Substitutions in a minibinder against a DinB family protein

A tryptophan sits in a loop of the target, a DinB family protein from a Chloroflexota bacterium, at a site that also includes a second loop tryptophan and a group of helical histidines. Every structure and outcome described here comes from a model's prediction rather than an experiment.

Target: MARAAIDEYLYLLDAAFAGPDWHSLLTNVRAVEPRDWLWLPPGGARPIAEMLAHVGACKYMYENHAFGDASLNWGEPLTNERRLSAVTADAVAELLRWLEAAQRAVRASVHALDDDRELLRPRRTNWGEMKETRWIIKALIEHDLYHAGEINRMRALHQENDRWAYEGG

Starting binder, 85 residues: GVEDFDNEDFRILKVVEWEDLITDPEDGSPLRRIVPNIFLLNRKTKRHYMATVTTIIDQEGNETTKTNWGGIFDPFDVSLMLGSN

A model of the two together, with the target as the first chain:
Amino acid sequence: MARAAIDEYLYLLDAAFAGPDWHSLLTNVRAVEPRDWLWLPPGGARPIAEMLAHVGACKYMYENHAFGDASLNWGEPLTNERRLSAVTADAVAELLRWLEAAQRAVRASVHALDDDRELLRPRRTNWGEMKETRWIIKALIEHDLYHAGEINRMRALHQENDRWAYEGG
Amino acid sequence: GVEDFDNEDFRILKVVEWEDLITDPEDGSPLRRIVPNIFLLNRKTKRHYMATVTTIIDQEGNETTKTNWGGIFDPFDVSLMLGSN
Repeated sequence: MARAAIDEYLYLLDAAFAGPDWHSLLTNVRAVEPRDWLWLPPGGARPIAEMLAHVGACKYMYENHAFGDASLNWGEPLTNERRLSAVTADAVAELLRWLEAAQRAVRASVHALDDDRELLRPRRTNWGEMKETRWIIKALIEHDLYHAGEINRMRALHQENDRWAYEGG
Repeated sequence: GVEDFDNEDFRILKVVEWEDLITDPEDGSPLRRIVPNIFLLNRKTKRHYMATVTTIIDQEGNETTKTNWGGIFDPFDVSLMLGSN
């Protein structure tokens, strides 16, 4: 019957991913310069390119396991986290299109929920545990913001400034 | 097996196994799918990984097994997955 909570989650999914606010994932990605994508700091585990590809891979994995048949696994072409090997405008654009497609898949599955009671329905996580639908949705929202901060920190270290993403562009 | 993932290079942190029935798309027959998810710590680098070992069993008991590895997970990502108690 009621969909107010589902609509709120859709709003939050949109806002965390690509909202105009300074902390959204894509707002922080816009400040990344070509020289930053593959930079790996001393002691770092992975560059910005792999952080962003990880975010996209997780969106595909969560969606496939919670809303689909759990046929998708790590390390497959669709979930490959080393998608950017050379930094060109075309390669970056392709990475972003792939990421945006992952977000659209997640959004479509959340939008298809009938009413707010479905938010309490247990669904499969991509590691096999059952979690309420709302837990899975919130994890995807949180994951965007969490890595947006990580990405901005990496950018700030490499560019040697503390500017907000809006200043870099 | 799963126990082989605990070795001089990796420590098993957690195993979550799930199982379901799927349908063979070629002939419609039922298949058992058994999937342990193995959360791992690299003993030297202290980086986190996850592996899955998918076993498919047909009606005649024939087994096929495939291992998939996730990428490197930093501590922030791991908290979402391992914090699911």

That tryptophan is W127, which meets the binder's N37, F39 and M81. Each mutant is made from, and compared with, the template, meaning the best design so far. Substitutions always refer to the binder.

What does K46R+L80H do to the starting template?

Prediction: Predicted affinity is about unchanged, and the template stays. Binder position 46, in strand 3, makes no lasting contact either way. In the helix, H80 rests against target W135, which leucine only grazes, without evident benefit.

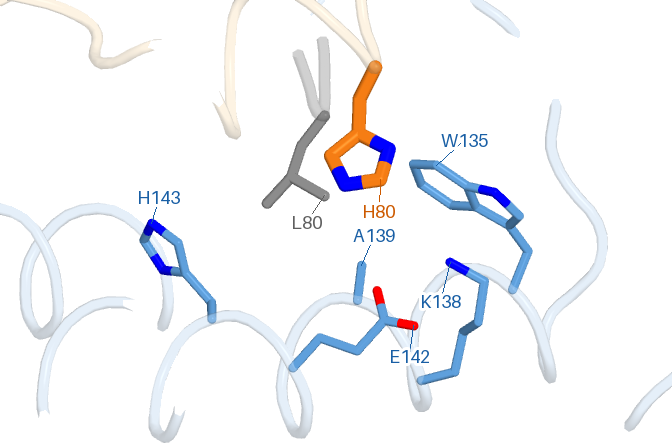
L80H near target W135, K138 and A139, with the old side chain gray, the new one orange and target residues blue. These views use one predicted model apiece and draw its polar contacts as dashes; the text counts only contacts that most of the models share.

How does N37L+K66T fare?

Prediction: Predicted affinity decreases sharply, and the mutant cannot be placed reliably. The template's N37, in strand 2, hydrogen-bonds to the backbone of target W127, while K66 has no stable partner. Leucine's side chain cannot make that bond, a possible contributor.

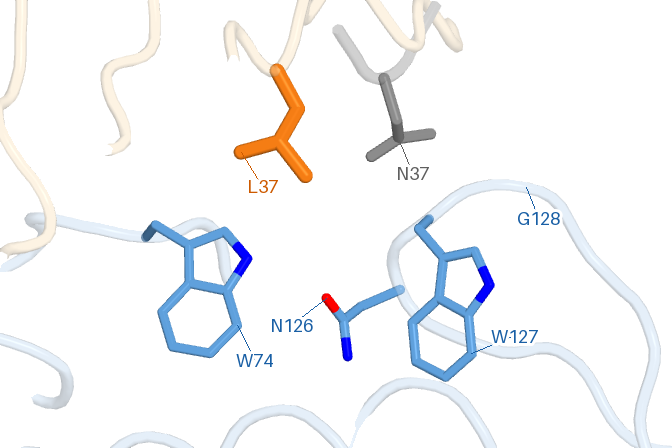
N37L beside target N126, W127 and G128.

What follows from K14F+F76K?

Prediction: There is a large decrease in predicted affinity. Strand 1 loses its salt bridge from K14 to target E129, and the helix loses the packing of F76 against target Y146. Neither replacement finds a partner and the binder shifts, so either loss could matter.

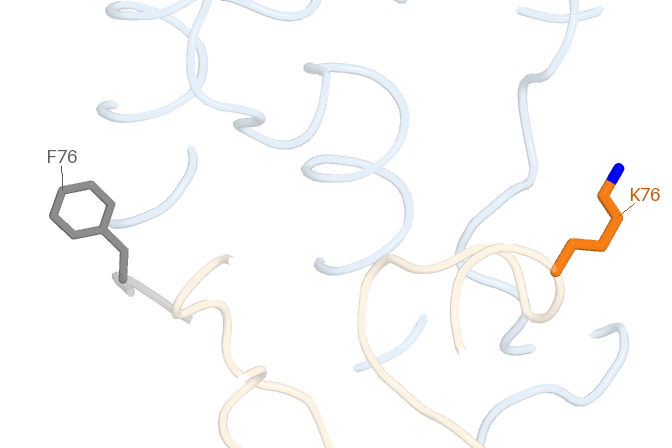
F76K, with the old binder superimposed on the new pose.

What is the effect of R33L+L80I?

Prediction: Predicted affinity decreases steeply. R33, in strand 2, hydrogen-bonds to the backbone of target D69 and A70, whereas leucine offers no side-chain donor and loses contact. I80 packs more closely against target W127 and W135, making the missing arginine the likelier cause.

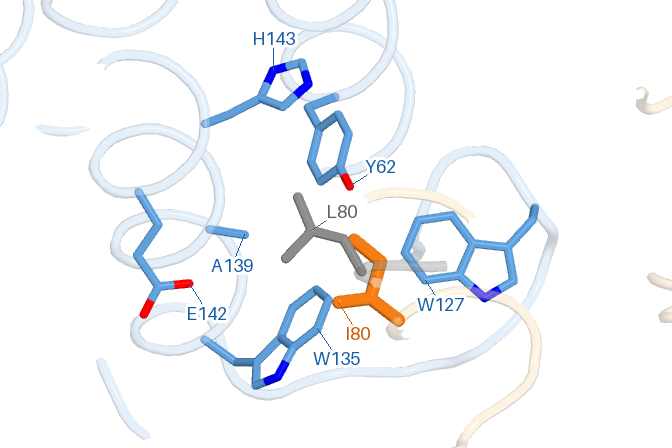
L80I among target W127, W135 and A139.

And W18H+R33L?

Prediction: Again predicted affinity decreases greatly, and no dependable pose emerges. Besides removing the arginine, this mutant shrinks the strand 1 ring that lies against target A70, R124 and G128. The two effects cannot be separated.

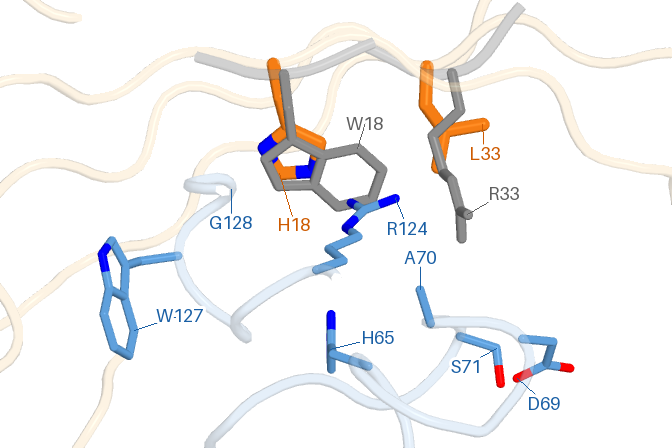
W18H+R33L near target D69, A70, R124 and G128.

What happens with W69L+I72V?

Prediction: Predicted affinity holds about level. Binder position 69 still skims target W74 and G75. In the loop, V72 keeps the backbone hydrogen bond to target R46 and adds one to E81. Binder N37 loses its bond to target W127, suggesting that this bond is not indispensable.

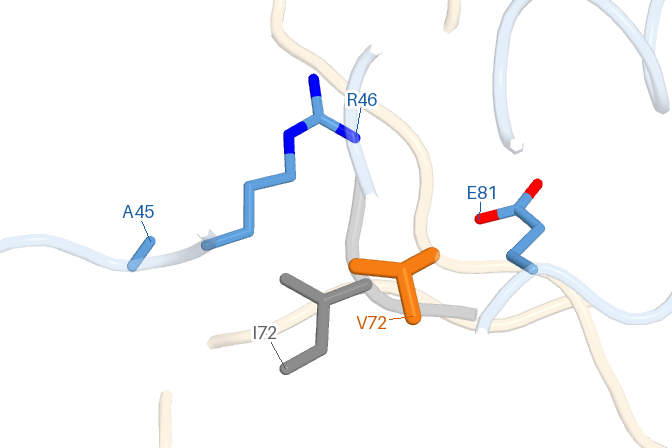
I72V beside target A45, R46 and E81.

How does D77F+L80Y compare?

Prediction: Little changes in predicted affinity. Helix position 77 trades hydrogen bonds to target H54 and H143 for packing against H143, while Y80 meets target W135 and bonds to K138. Binder D74 picks up bonds to both histidines, which may compensate.

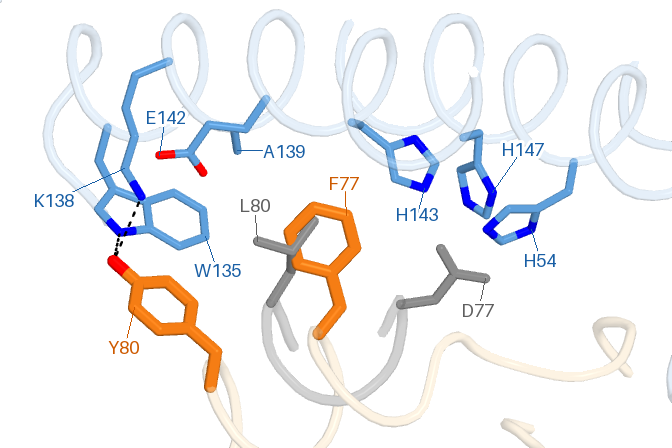
D77F+L80Y near target H54, W135, K138 and H143.

What comes of R47L+G71Y?

Prediction: Predicted affinity stays much the same. In strand 3, L47 only brushes target A45, against which arginine packs. The new loop tyrosine hardly reaches target E81 and R82, so both positions seem peripheral.

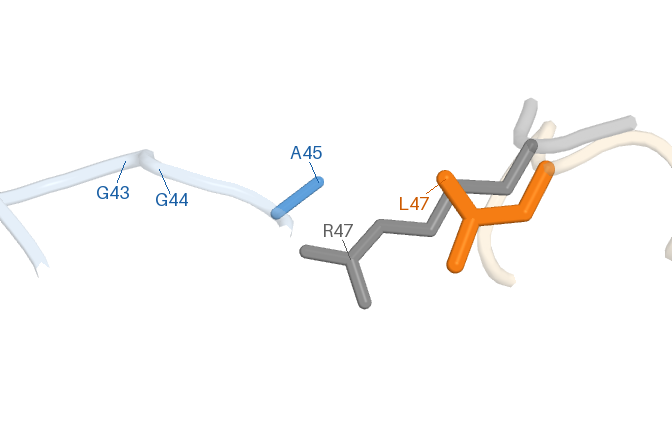
R47L beside target G43, G44 and A45.

What about K66Y+F76N?

Prediction: Predicted affinity decreases markedly. Y66 merely grazes target N73, and N76 gives up phenylalanine's packing against target Y146. Together with the F76K mutant, this suggests that position 76 needs a ring, though neither substitution is tested alone.

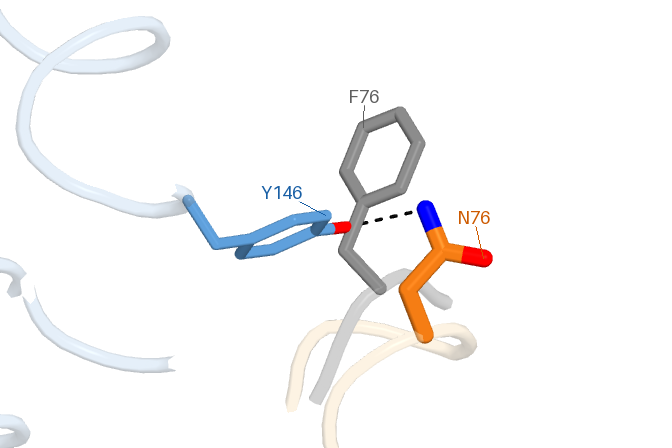
F76N beside target Y146.

Where does N68V+S84N lead?

Prediction: Predicted affinity decreases. In strand 4, valine touches target W74 but cannot reproduce asparagine's hydrogen bond to its backbone, and packing against target N73 disappears. Binder position 84 loses only glancing contacts, so position 68 is the more plausible cause.

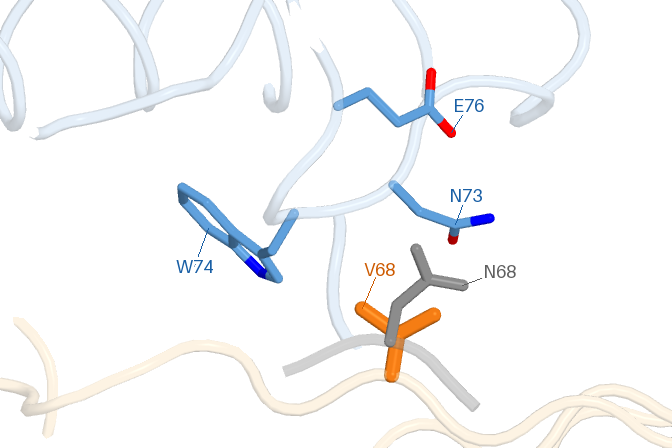
N68V among target N73, W74 and E76.

What does M50Y+I72D bring?

Prediction: The result is a decrease in predicted affinity. Y50, in strand 3, stays against target W74, reaches W127 and bonds to the N126 backbone. D72, however, loses the backbone bond to target R46. A carboxylate may suit this loop position poorly, or the bulkier tyrosine may carry a hidden cost.

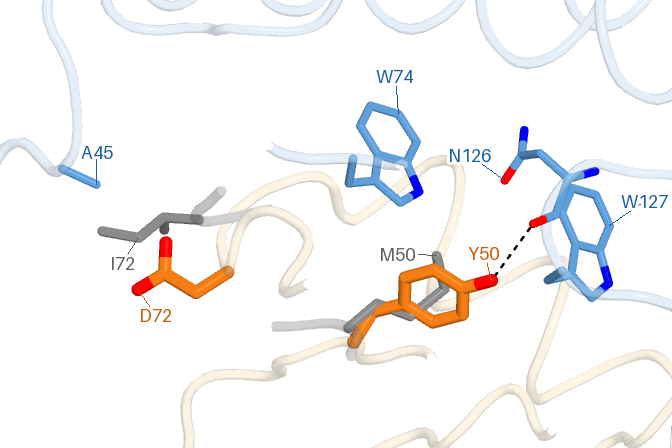
M50Y+I72D near target A45, W74, N126 and W127.

How does the template, still the starting design, respond to I72P+F76H?

Prediction: Predicted affinity increases, and this mutant becomes the template. H76 keeps a ring against target Y146, adds packing against H143 and hydrogen-bonds to E142, which phenylalanine's side chain cannot do. P72 only brushes target R46 but may stiffen the loop, where binder D74 gains contacts with target H54 and H147. Either substitution could be responsible.

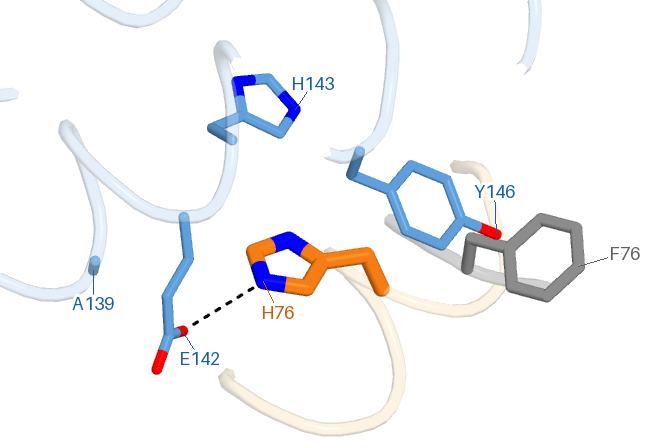
F76H among target E142, H143 and Y146.

On this template, what does R33F+F39A do?

Prediction: Predicted affinity decreases sharply, leaving no trustworthy pose. Strand 2 gives up both the arginine that bonds to target D69 and A70 and the ring that lies against W127, so it plausibly loses its hold in both places.

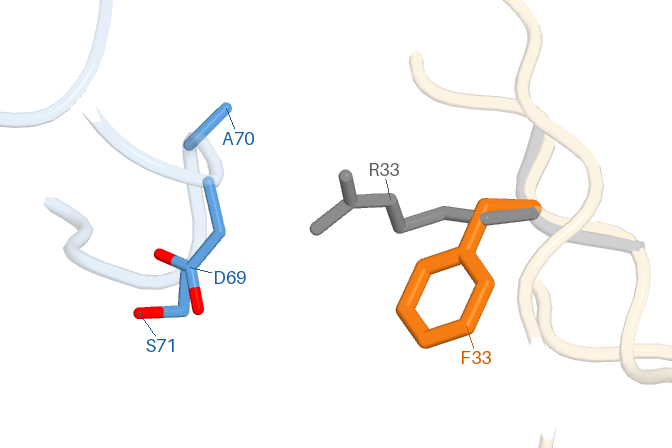
R33F near target D69, A70 and S71, with the mutant superimposed on the earlier design's pose.

What results from N37Y+F39W?

Prediction: For this pair, predicted affinity decreases. Y37 spreads over target N126, W127 and G128 without asparagine's hydrogen bond, and W39 loses contact with W127. The larger rings may fit this loop poorly. Binder H76 also loses its bond to target E142.

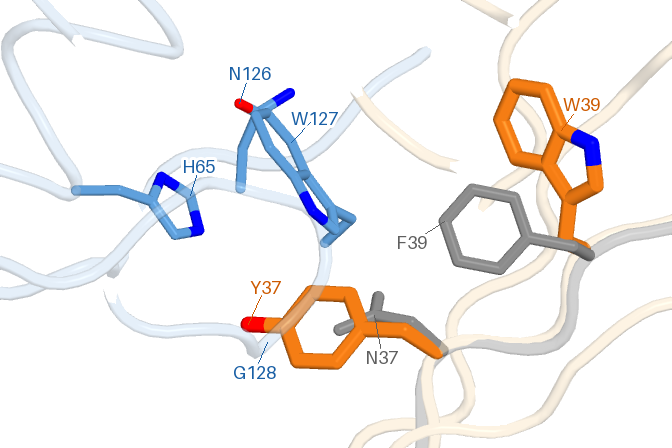
N37Y+F39W near target N126, W127 and G128.

How does R33I+F73S turn out?

Prediction: A steep decrease in predicted affinity follows, and the binder's placement is uncertain. Isoleucine cannot supply arginine's hydrogen bonds, and serine removes the loop ring that nestles against target H54 and W74. Both losses may contribute.

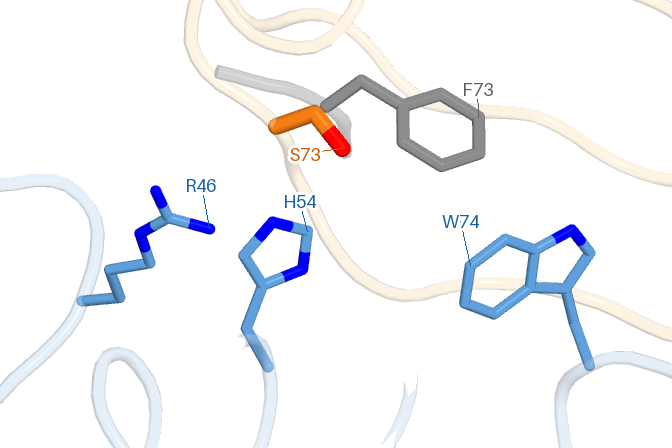
F73S beside target R46, H54 and W74.

What happens with P36V+L80N?

Prediction: Predicted affinity increases, and both substitutions join the template. Position 36 has no lasting target contact, and N80 lies against target W135 as leucine does, so their own contacts do not explain the gain. Elsewhere, binder P72 bonds through its backbone to target R46, D74 bonds to target H143, and H76 reaches target A139. Removing proline from strand 2 might let the fold settle differently.

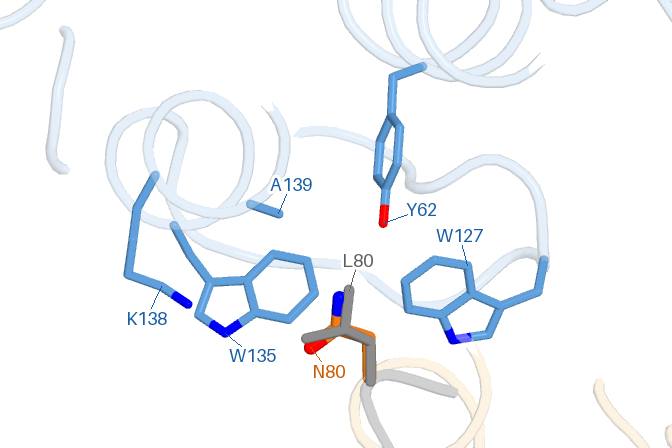
L80N among target W127, W135 and K138.

What is the effect of L31E+N85Q?

Prediction: Predicted affinity is essentially unchanged, and the template stays. Neither position 31 in strand 2 nor the binder's terminal residue engages the target steadily, before or after.

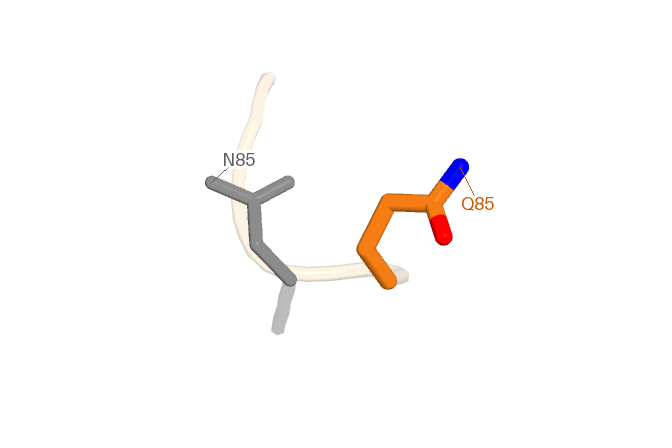
N85Q, with no target residue near enough to be drawn.

The best design carries P36V+I72P+F76H+L80N. Its predicted affinity increases greatly over the start, and its interface is modelled with confidence.

Final binder: GVEDFDNEDFRILKVVEWEDLITDPEDGSPLRRIVVNIFLLNRKTKRHYMATVTTIIDQEGNETTKTNWGGPFDPHDVSNMLGSN

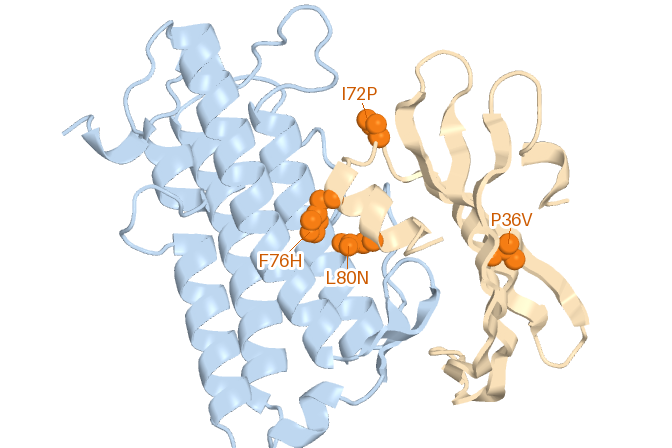
The whole final complex, with the target pale blue, the binder pale orange and side chains that differ from the start as orange spheres.

Because substitutions come in pairs, the lessons for single positions are inferences. Along the target's loops, the predictions favor side chains that hydrogen-bond to backbone: above all binder R33 for target D69 and A70, then N68 for W74 and, less certainly, N37 for W127. They also favor keeping the binder's aromatic W18 against target A70 and R124, and F73 against H54 and W74.

At the target's helices, they favor a ring at binder position 76, where histidine both packs against target Y146 and bonds to E142. Binder D74 pairs with target R46 and, alongside D77, bonds to the histidines, although position 77 can accept phenylalanine. Binder position 80 tolerates varied side chains near target W135. The predictions argue against hydrophobic replacements for the binder's R33, N37 or N68, against lysine or asparagine at 76 and, more tentatively, against aspartate at 72 or losing the salt bridge from K14 to target E129.